Reshaping a helical minibinder against SdhE

The surface covered by this binder was a patch of helices and adjoining loops, where nonpolar side chains lay among charged ones. It belonged to the FAD assembly factor SdhE from Hyphomicrobiales. Every structure and binding outcome here was a computational prediction, and none was measured in an experiment.

The target had this sequence: MPESILSASSLDTRRRRIAYRAWHRGIREMDLILGQYVDTHIISLGDGELDALEYIMSFEDRDLLTWFTGEVKTPDDVDTPIFKAILKHRETMDFV

The starting minibinder, 87 residues in three helices, had this one: ESLYDKVLKRMKRFLRLFLRKDPSLYKEAIRLVKKKMREVIRKHEEEGDDDDDEESKERLGRLLFQSSFLAALDFVIKVRKEKEANQ

Predicted starting complex, target first:
Amino acid sequence: MPESILSASSLDTRRRRIAYRAWHRGIREMDLILGQYVDTHIISLGDGELDALEYIMSFEDRDLLTWFTGEVKTPDDVDTPIFKAILKHRETMDFV
Amino acid sequence: ESLYDKVLKRMKRFLRLFLRKDPSLYKEAIRLVKKKMREVIRKHEEEGDDDDDEESKERLGRLLFQSSFLAALDFVIKVRKEKEANQ
């Protein structure tokens, strides 16, 4: 989905809002990390996984980057399967 | 200011944030980012993109940013993991 999942008419309102928020964080670095994950996985996530994703997305971009890079230990309530999946997804991103 | 310079400046800002205390690592990270950026530019030119096209310029800018940021991010993560393994 190179353009954006946001144009998909089959998405429900909650998933569409999450996708919009993922791509419009305010800094390009976080747009890339979260937006690419969401575009790939949002359709397959269940309600509990969406809850966890929304929680992670509620944090400031600076905090998320310090956790993603390992500069600061990720809090236990953030270091969930979804957080690990977002970090791992970057390994599959190749734009060249 | 060229597209290359704009993207490199932004990557330097990111790398200073996380590698400030390790000048030799910062220098190596910059070298890797520059290498990735040159690779992206070379491939873009080889694919016969229309240099006069605004859409082509925008596509190159996105590719440069995205590829260089991934290279920078991967390097910082690798360095942090190595520091943890040595403690």

Each mutant was made from the best design so far and compared with it, and all replacements were in the binder.

1. The first mutant, K36L in helix 2, was predicted to bind worse. The lysine had only grazed the target's V96, yet with leucine there the binder could not be placed reliably. So faint a contact did not explain the loss, and the lysine stayed.

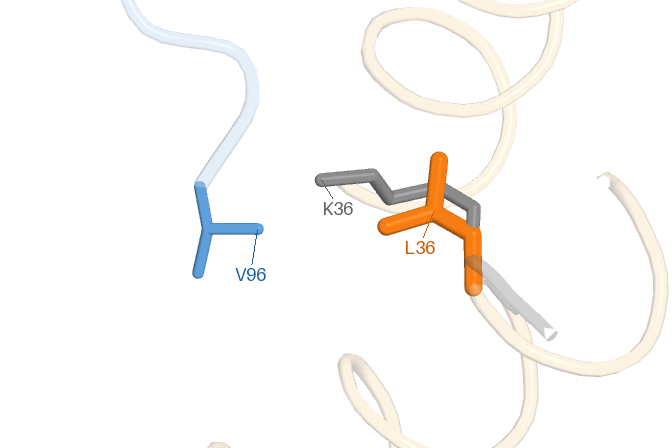
K36L is shown beside the target's V96, with the old side chain in gray, the new one in orange and the target in blue. Each close-up shows one of several predicted models, with close polar atoms joined by dashes; the discussion ignores those that don't recur across predictions.

2. Q66Y, in helix 3, brought a large predicted loss. The glutamine had rested against the target's L32 and F95, and tyrosine left no dependable model of the complex. Those nonpolar neighbours might have seemed to suit a ring, but it was perhaps too bulky for the space.

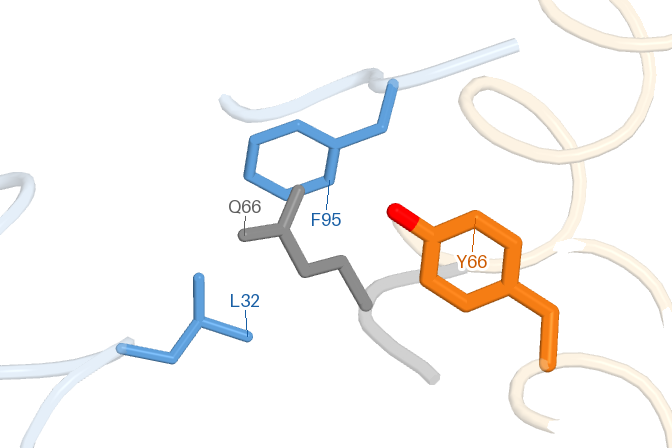
Q66Y is laid onto the earlier design's pose, next to the target's L32 and F95.

3. Q66Y/F69K, both in helix 3, was predicted to bind far worse. Besides changing the glutamine, it removed a phenylalanine that had lain against the target's E29, L32 and I33. Lysine could in principle have paired with that glutamate, but no convincing complex emerged. Since Q66Y had done so poorly alone, the lysine's share was unclear.

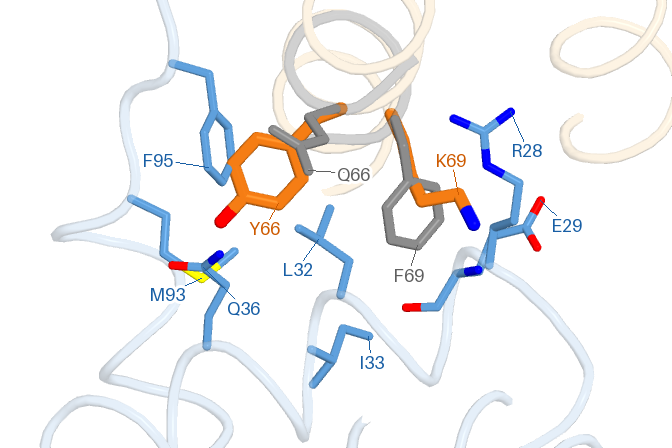
Q66Y/F69K is laid onto the earlier design's pose, among target residues including E29, L32, I33 and F95.

4. F69Q alone was predicted to impair binding severely. Without the ring against the target's E29, L32 and I33, the binder's position became uncertain. Leucine and isoleucine offer a polar side chain little, so this site probably needed a large nonpolar partner, which neither glutamine nor lysine supplied.

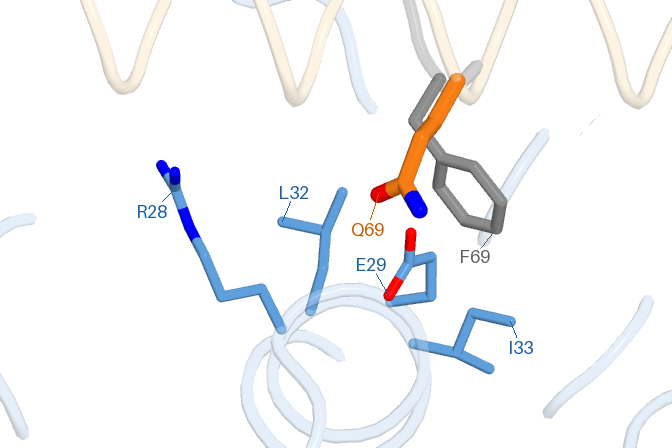
F69Q is laid onto the earlier design's pose, facing the target's R28, E29, L32 and I33.

5. L17R/R80Q, in helices 1 and 3, was predicted to bind better. The leucine had leaned on the target's R62, whereas the new arginine formed a salt bridge with the target's E71. The binder's R80 had covered the target's G70 and E71, and glutamine kept only G70. The binder's F18 also lost contact with the target's T66. Neither replacement was tried alone, and both were carried forward in the best design so far.

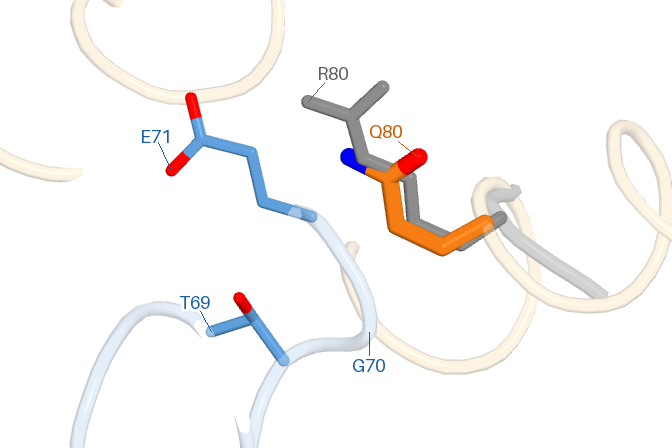
R80Q is shown with the target's T69, G70 and E71.

6. R17N left predicted binding about the same. Asparagine gave up the salt bridge with the target's E71 and only brushed that residue and the target's R62. This suggested that the bridge mattered little, as is common for charge pairs exposed to water, and was unlikely to explain the previous gain by itself. The arginine was retained.

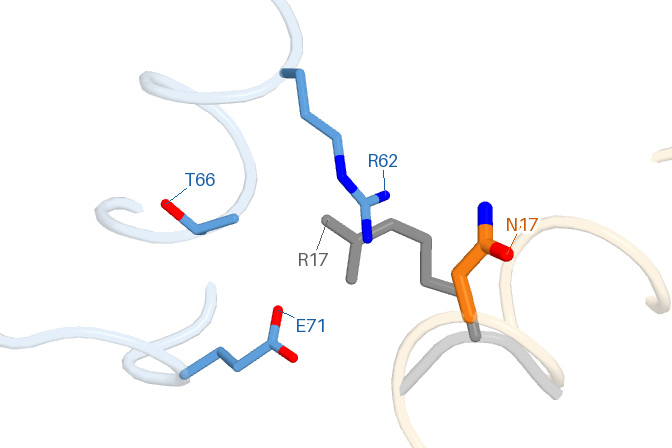
R17N appears near the target's R62, T66 and E71.

7. F14Y, in helix 1, produced a large predicted loss. The phenylalanine had made only glancing contact with the target's L65 and T69, but one added hydroxyl left the complex without a trustworthy arrangement. Those contacts did not account for it, though the hydroxyl may have been buried without a partner.

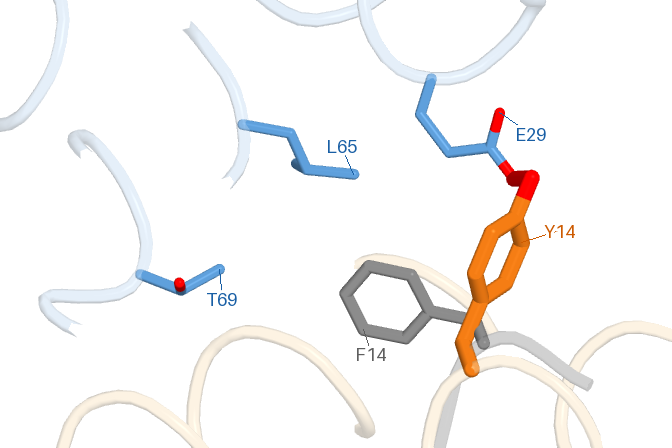
F14Y is drawn with the target's E29, L65 and T69.

8. M11T/V76S, in helices 1 and 3, was predicted to bind far worse. Threonine lost the methionine's faint contact with the target's E29, and serine scarcely reached the target's T69, where valine had sat snugly. The binder's R10 and L73 stopped packing against the target's R28 and I33, respectively. Its F14 settled on the target's T69, and its R17 neared the target's like-charged R62. Smaller, more polar side chains plausibly loosened the fit, but neither could be singled out.

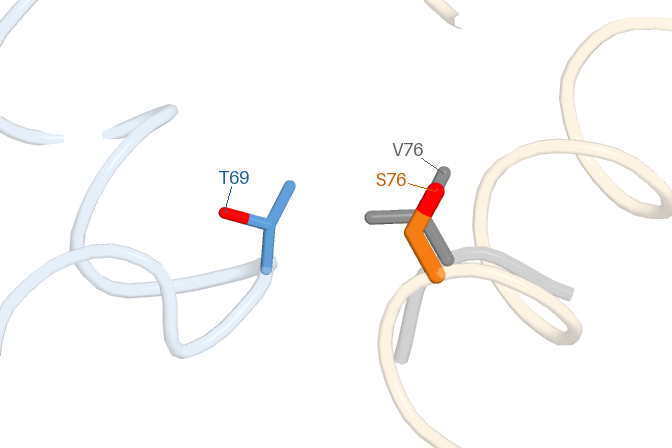
V76S is shown opposite the target's T69.

9. Q66R was predicted to impair binding greatly. Where glutamine had fitted against the target's L32 and F95, arginine gave no reliable complex. Tyrosine and arginine differ in chemistry, but both are larger than glutamine, which pointed to limited room at this position.

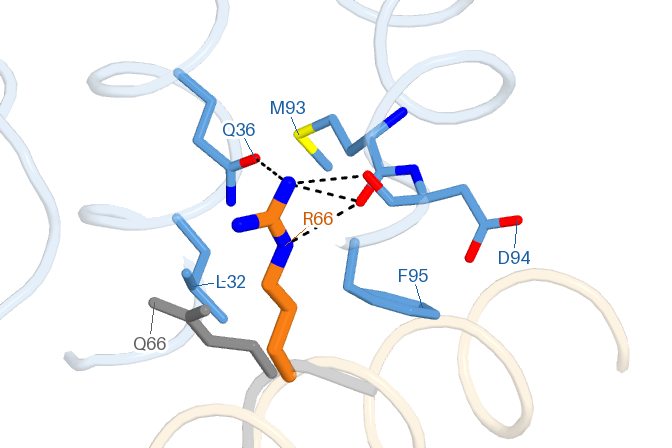
Q66R appears among the target's L32, Q36, M93, D94 and F95.

10. With I77A, in helix 3, came a large predicted loss. Isoleucine had spanned the target's T69 and R90, and after it was trimmed to a methyl group the binder had no clear placement. The branched side chain probably filled space that alanine could not.

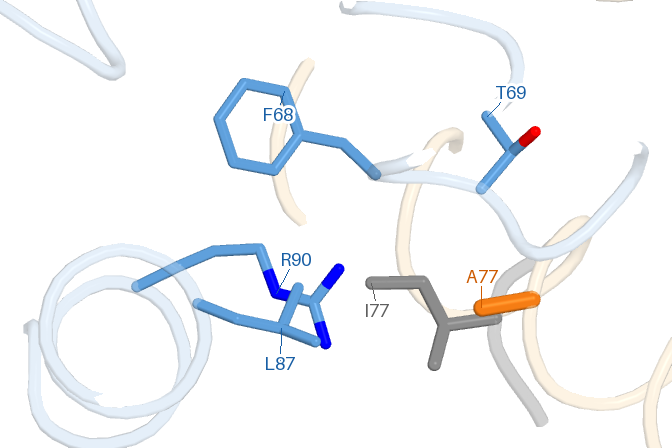
I77A is drawn with the target's F68, T69, L87 and R90.

11. K43G/G61L, in helices 2 and 3, was predicted to bind much worse. Before and after, position 43 had no consistent target contact and position 61 merely skimmed the target's R28. The differences lay elsewhere: the binder's R10, F69 and I77 lost their packing against the target's R28, L32 and T69, respectively, and its K81 approached the target's positive R90. Glycine may have weakened a helix, or leucine may have shifted one, but the pair could not distinguish these ideas.

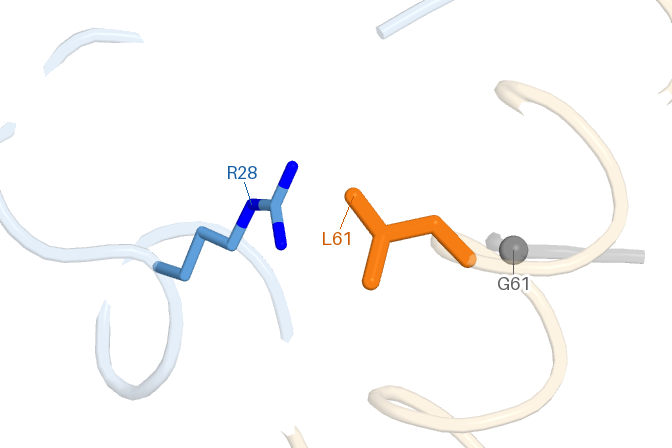
G61L is shown beside the target's R28.

12. E84A, near the end of helix 3, made no appreciable difference to predicted binding. A marginal contact with the target's G70 disappeared, as did the packing of the binder's R10 against the target's R28. Both therefore seemed dispensable, and the replacement was not kept.

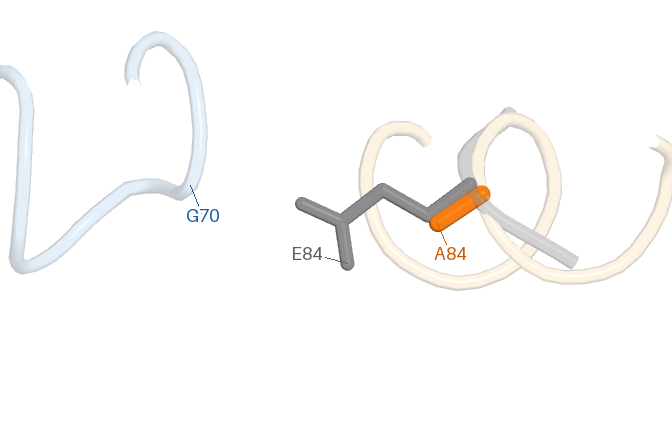
E84A appears with the target's G70.

13. L25A, in helix 2, gave a predicted gain. Neither leucine nor alanine made lasting contact with the target, so the interface offered no explanation. An effect on how the binder's own helices settled was possible. This mutant became the best design so far, adding L25A to L17R/R80Q.

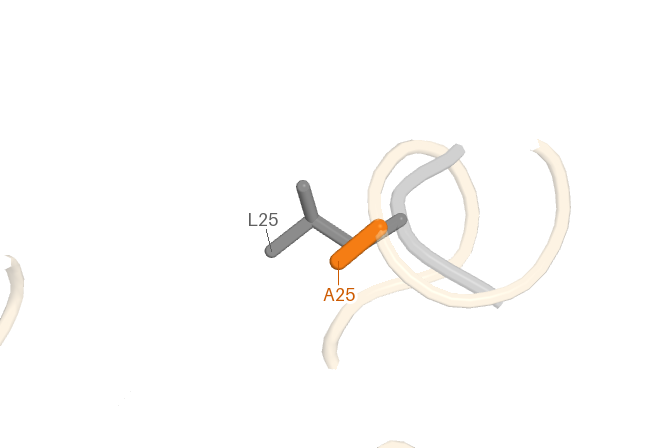
L25A is shown with no target residue close enough to draw.

14. I77Q was predicted to bind far worse. Glutamine preserved the contacts with the target's T69 and R90, and added hydrogen bonds to that arginine and to the backbone of the target's F68. The binder's F14 and L73 even gained packing against the target's T69. The contacts alone did not explain the loss, but burying an amide can cost more than its hydrogen bonds repay. Together with I77A, this suggested a need for nonpolar bulk.

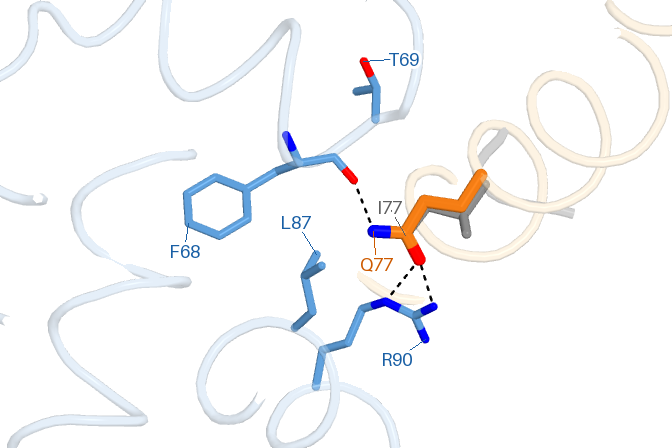
I77Q is drawn among the target's F68, T69, L87 and R90.

15. F65Y, in helix 3, was predicted to impair binding sharply. Phenylalanine had lain across the target's R28 and E29, while tyrosine held on to the arginine alone. The hydroxyl may have crowded the glutamate or pushed the ring out of position.

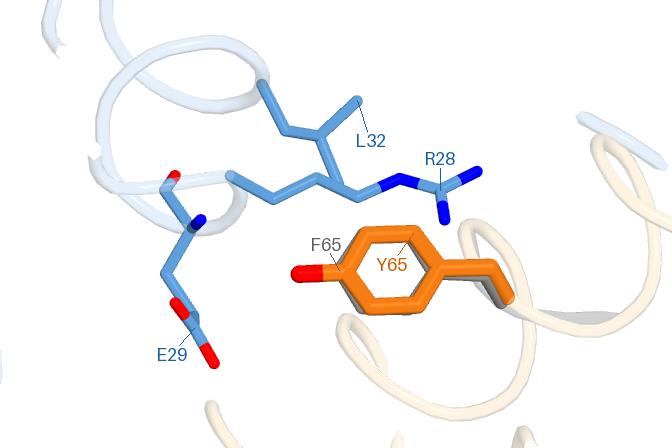
F65Y is shown against the target's R28, E29 and L32.

16. R10T/M11K, in helix 1, led to a large predicted loss. The arginine had formed a salt bridge with the target's E29 while lying against the target's like-charged R28, and the methionine had just reached the same glutamate. Neither new side chain engaged the target consistently. Losing the bridge was a plausible cause, but both mutants that replaced the binder's M11 fared badly, so the methionine may have mattered too.

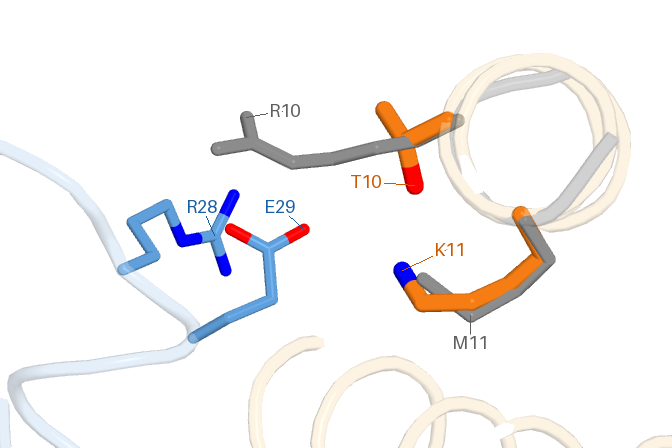
R10T/M11K appears with the target's R28 and E29.

17. L70Y, in helix 3, was predicted to improve binding greatly. Leucine had touched the target's M93 and F95. Tyrosine lay against the target's L32, R90 and M93 and formed a hydrogen bond with its Q36, so both ring and hydroxyl found partners. Helix 2 also engaged the target's tail: the binder's K36 gained a salt bridge with D94 and contact with V96, and the binder's V40 met F95. These additions apparently outweighed the contacts lost between the binder's Q66 and the target's F95, and between the binder's L73 and the target's I33 and R90. The replacement was kept.

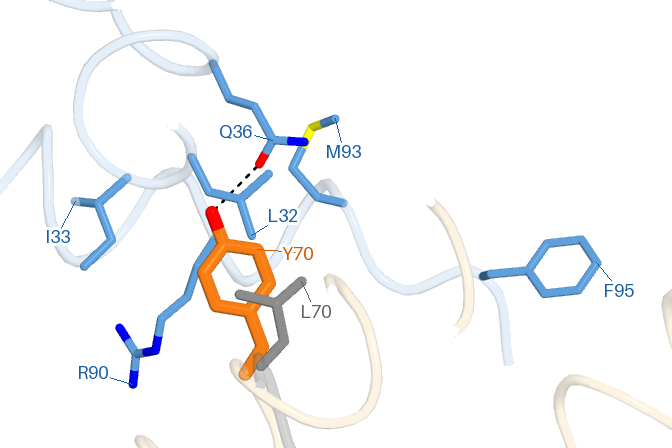
L70Y is drawn among the target's L32, I33, Q36, R90, M93 and F95.

The best design overall carried L17R/L25A/L70Y/R80Q. It was predicted to bind far better than the starting design, and its interface was modelled with confidence.

Its sequence was: ESLYDKVLKRMKRFLRRFLRKDPSAYKEAIRLVKKKMREVIRKHEEEGDDDDDEESKERLGRLLFQSSFYAALDFVIKVQKEKEANQ

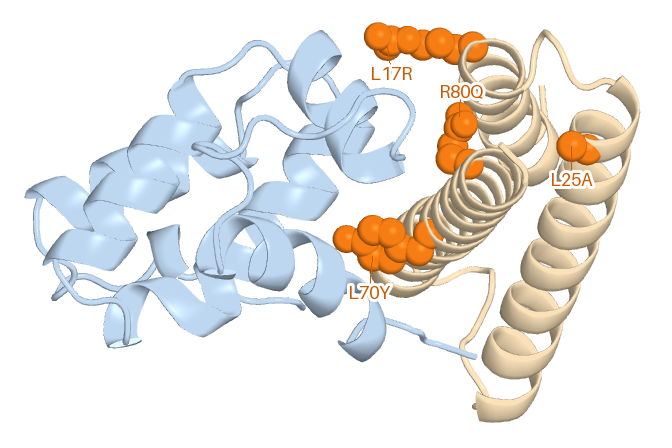
The whole final complex is shown with the target in pale blue, the binder in pale orange and the side chains that differ from the start as orange spheres.

So what did this target want from a binder? The predictions favored an interface carried by helix 3, with phenylalanines at binder positions 65 and 69 covering the target's R28, E29, L32 and I33. They favored glutamine at 66, which in the final model formed hydrogen bonds with the target's Q36 and M93 backbone, and tyrosine at 70, where the hydroxyl had a partner. Position 77 did best with the nonpolar bulk of isoleucine, finally seated against the target's T69 and L87.

Around that core, the binder's F18, L73 and V76 gathered on the target's T69, and its R10 and D74 formed salt bridges with the target's E29 and R90, although none of these was tested alone. Helix 2 held the target's tail, with lysine favored over leucine at binder position 36. Binder positions 17 and 84 were more forgiving, and alanine was preferred to leucine at 25, away from the target.

The predictions argued against larger side chains at binder position 66, polar ones at 69, and small or polar ones at 77, even when they added hydrogen bonds. They also argued against treating tyrosine as a harmless substitute for phenylalanine at 14 or 65: it was favored only at 70, where the target could accommodate both its ring and its hydroxyl.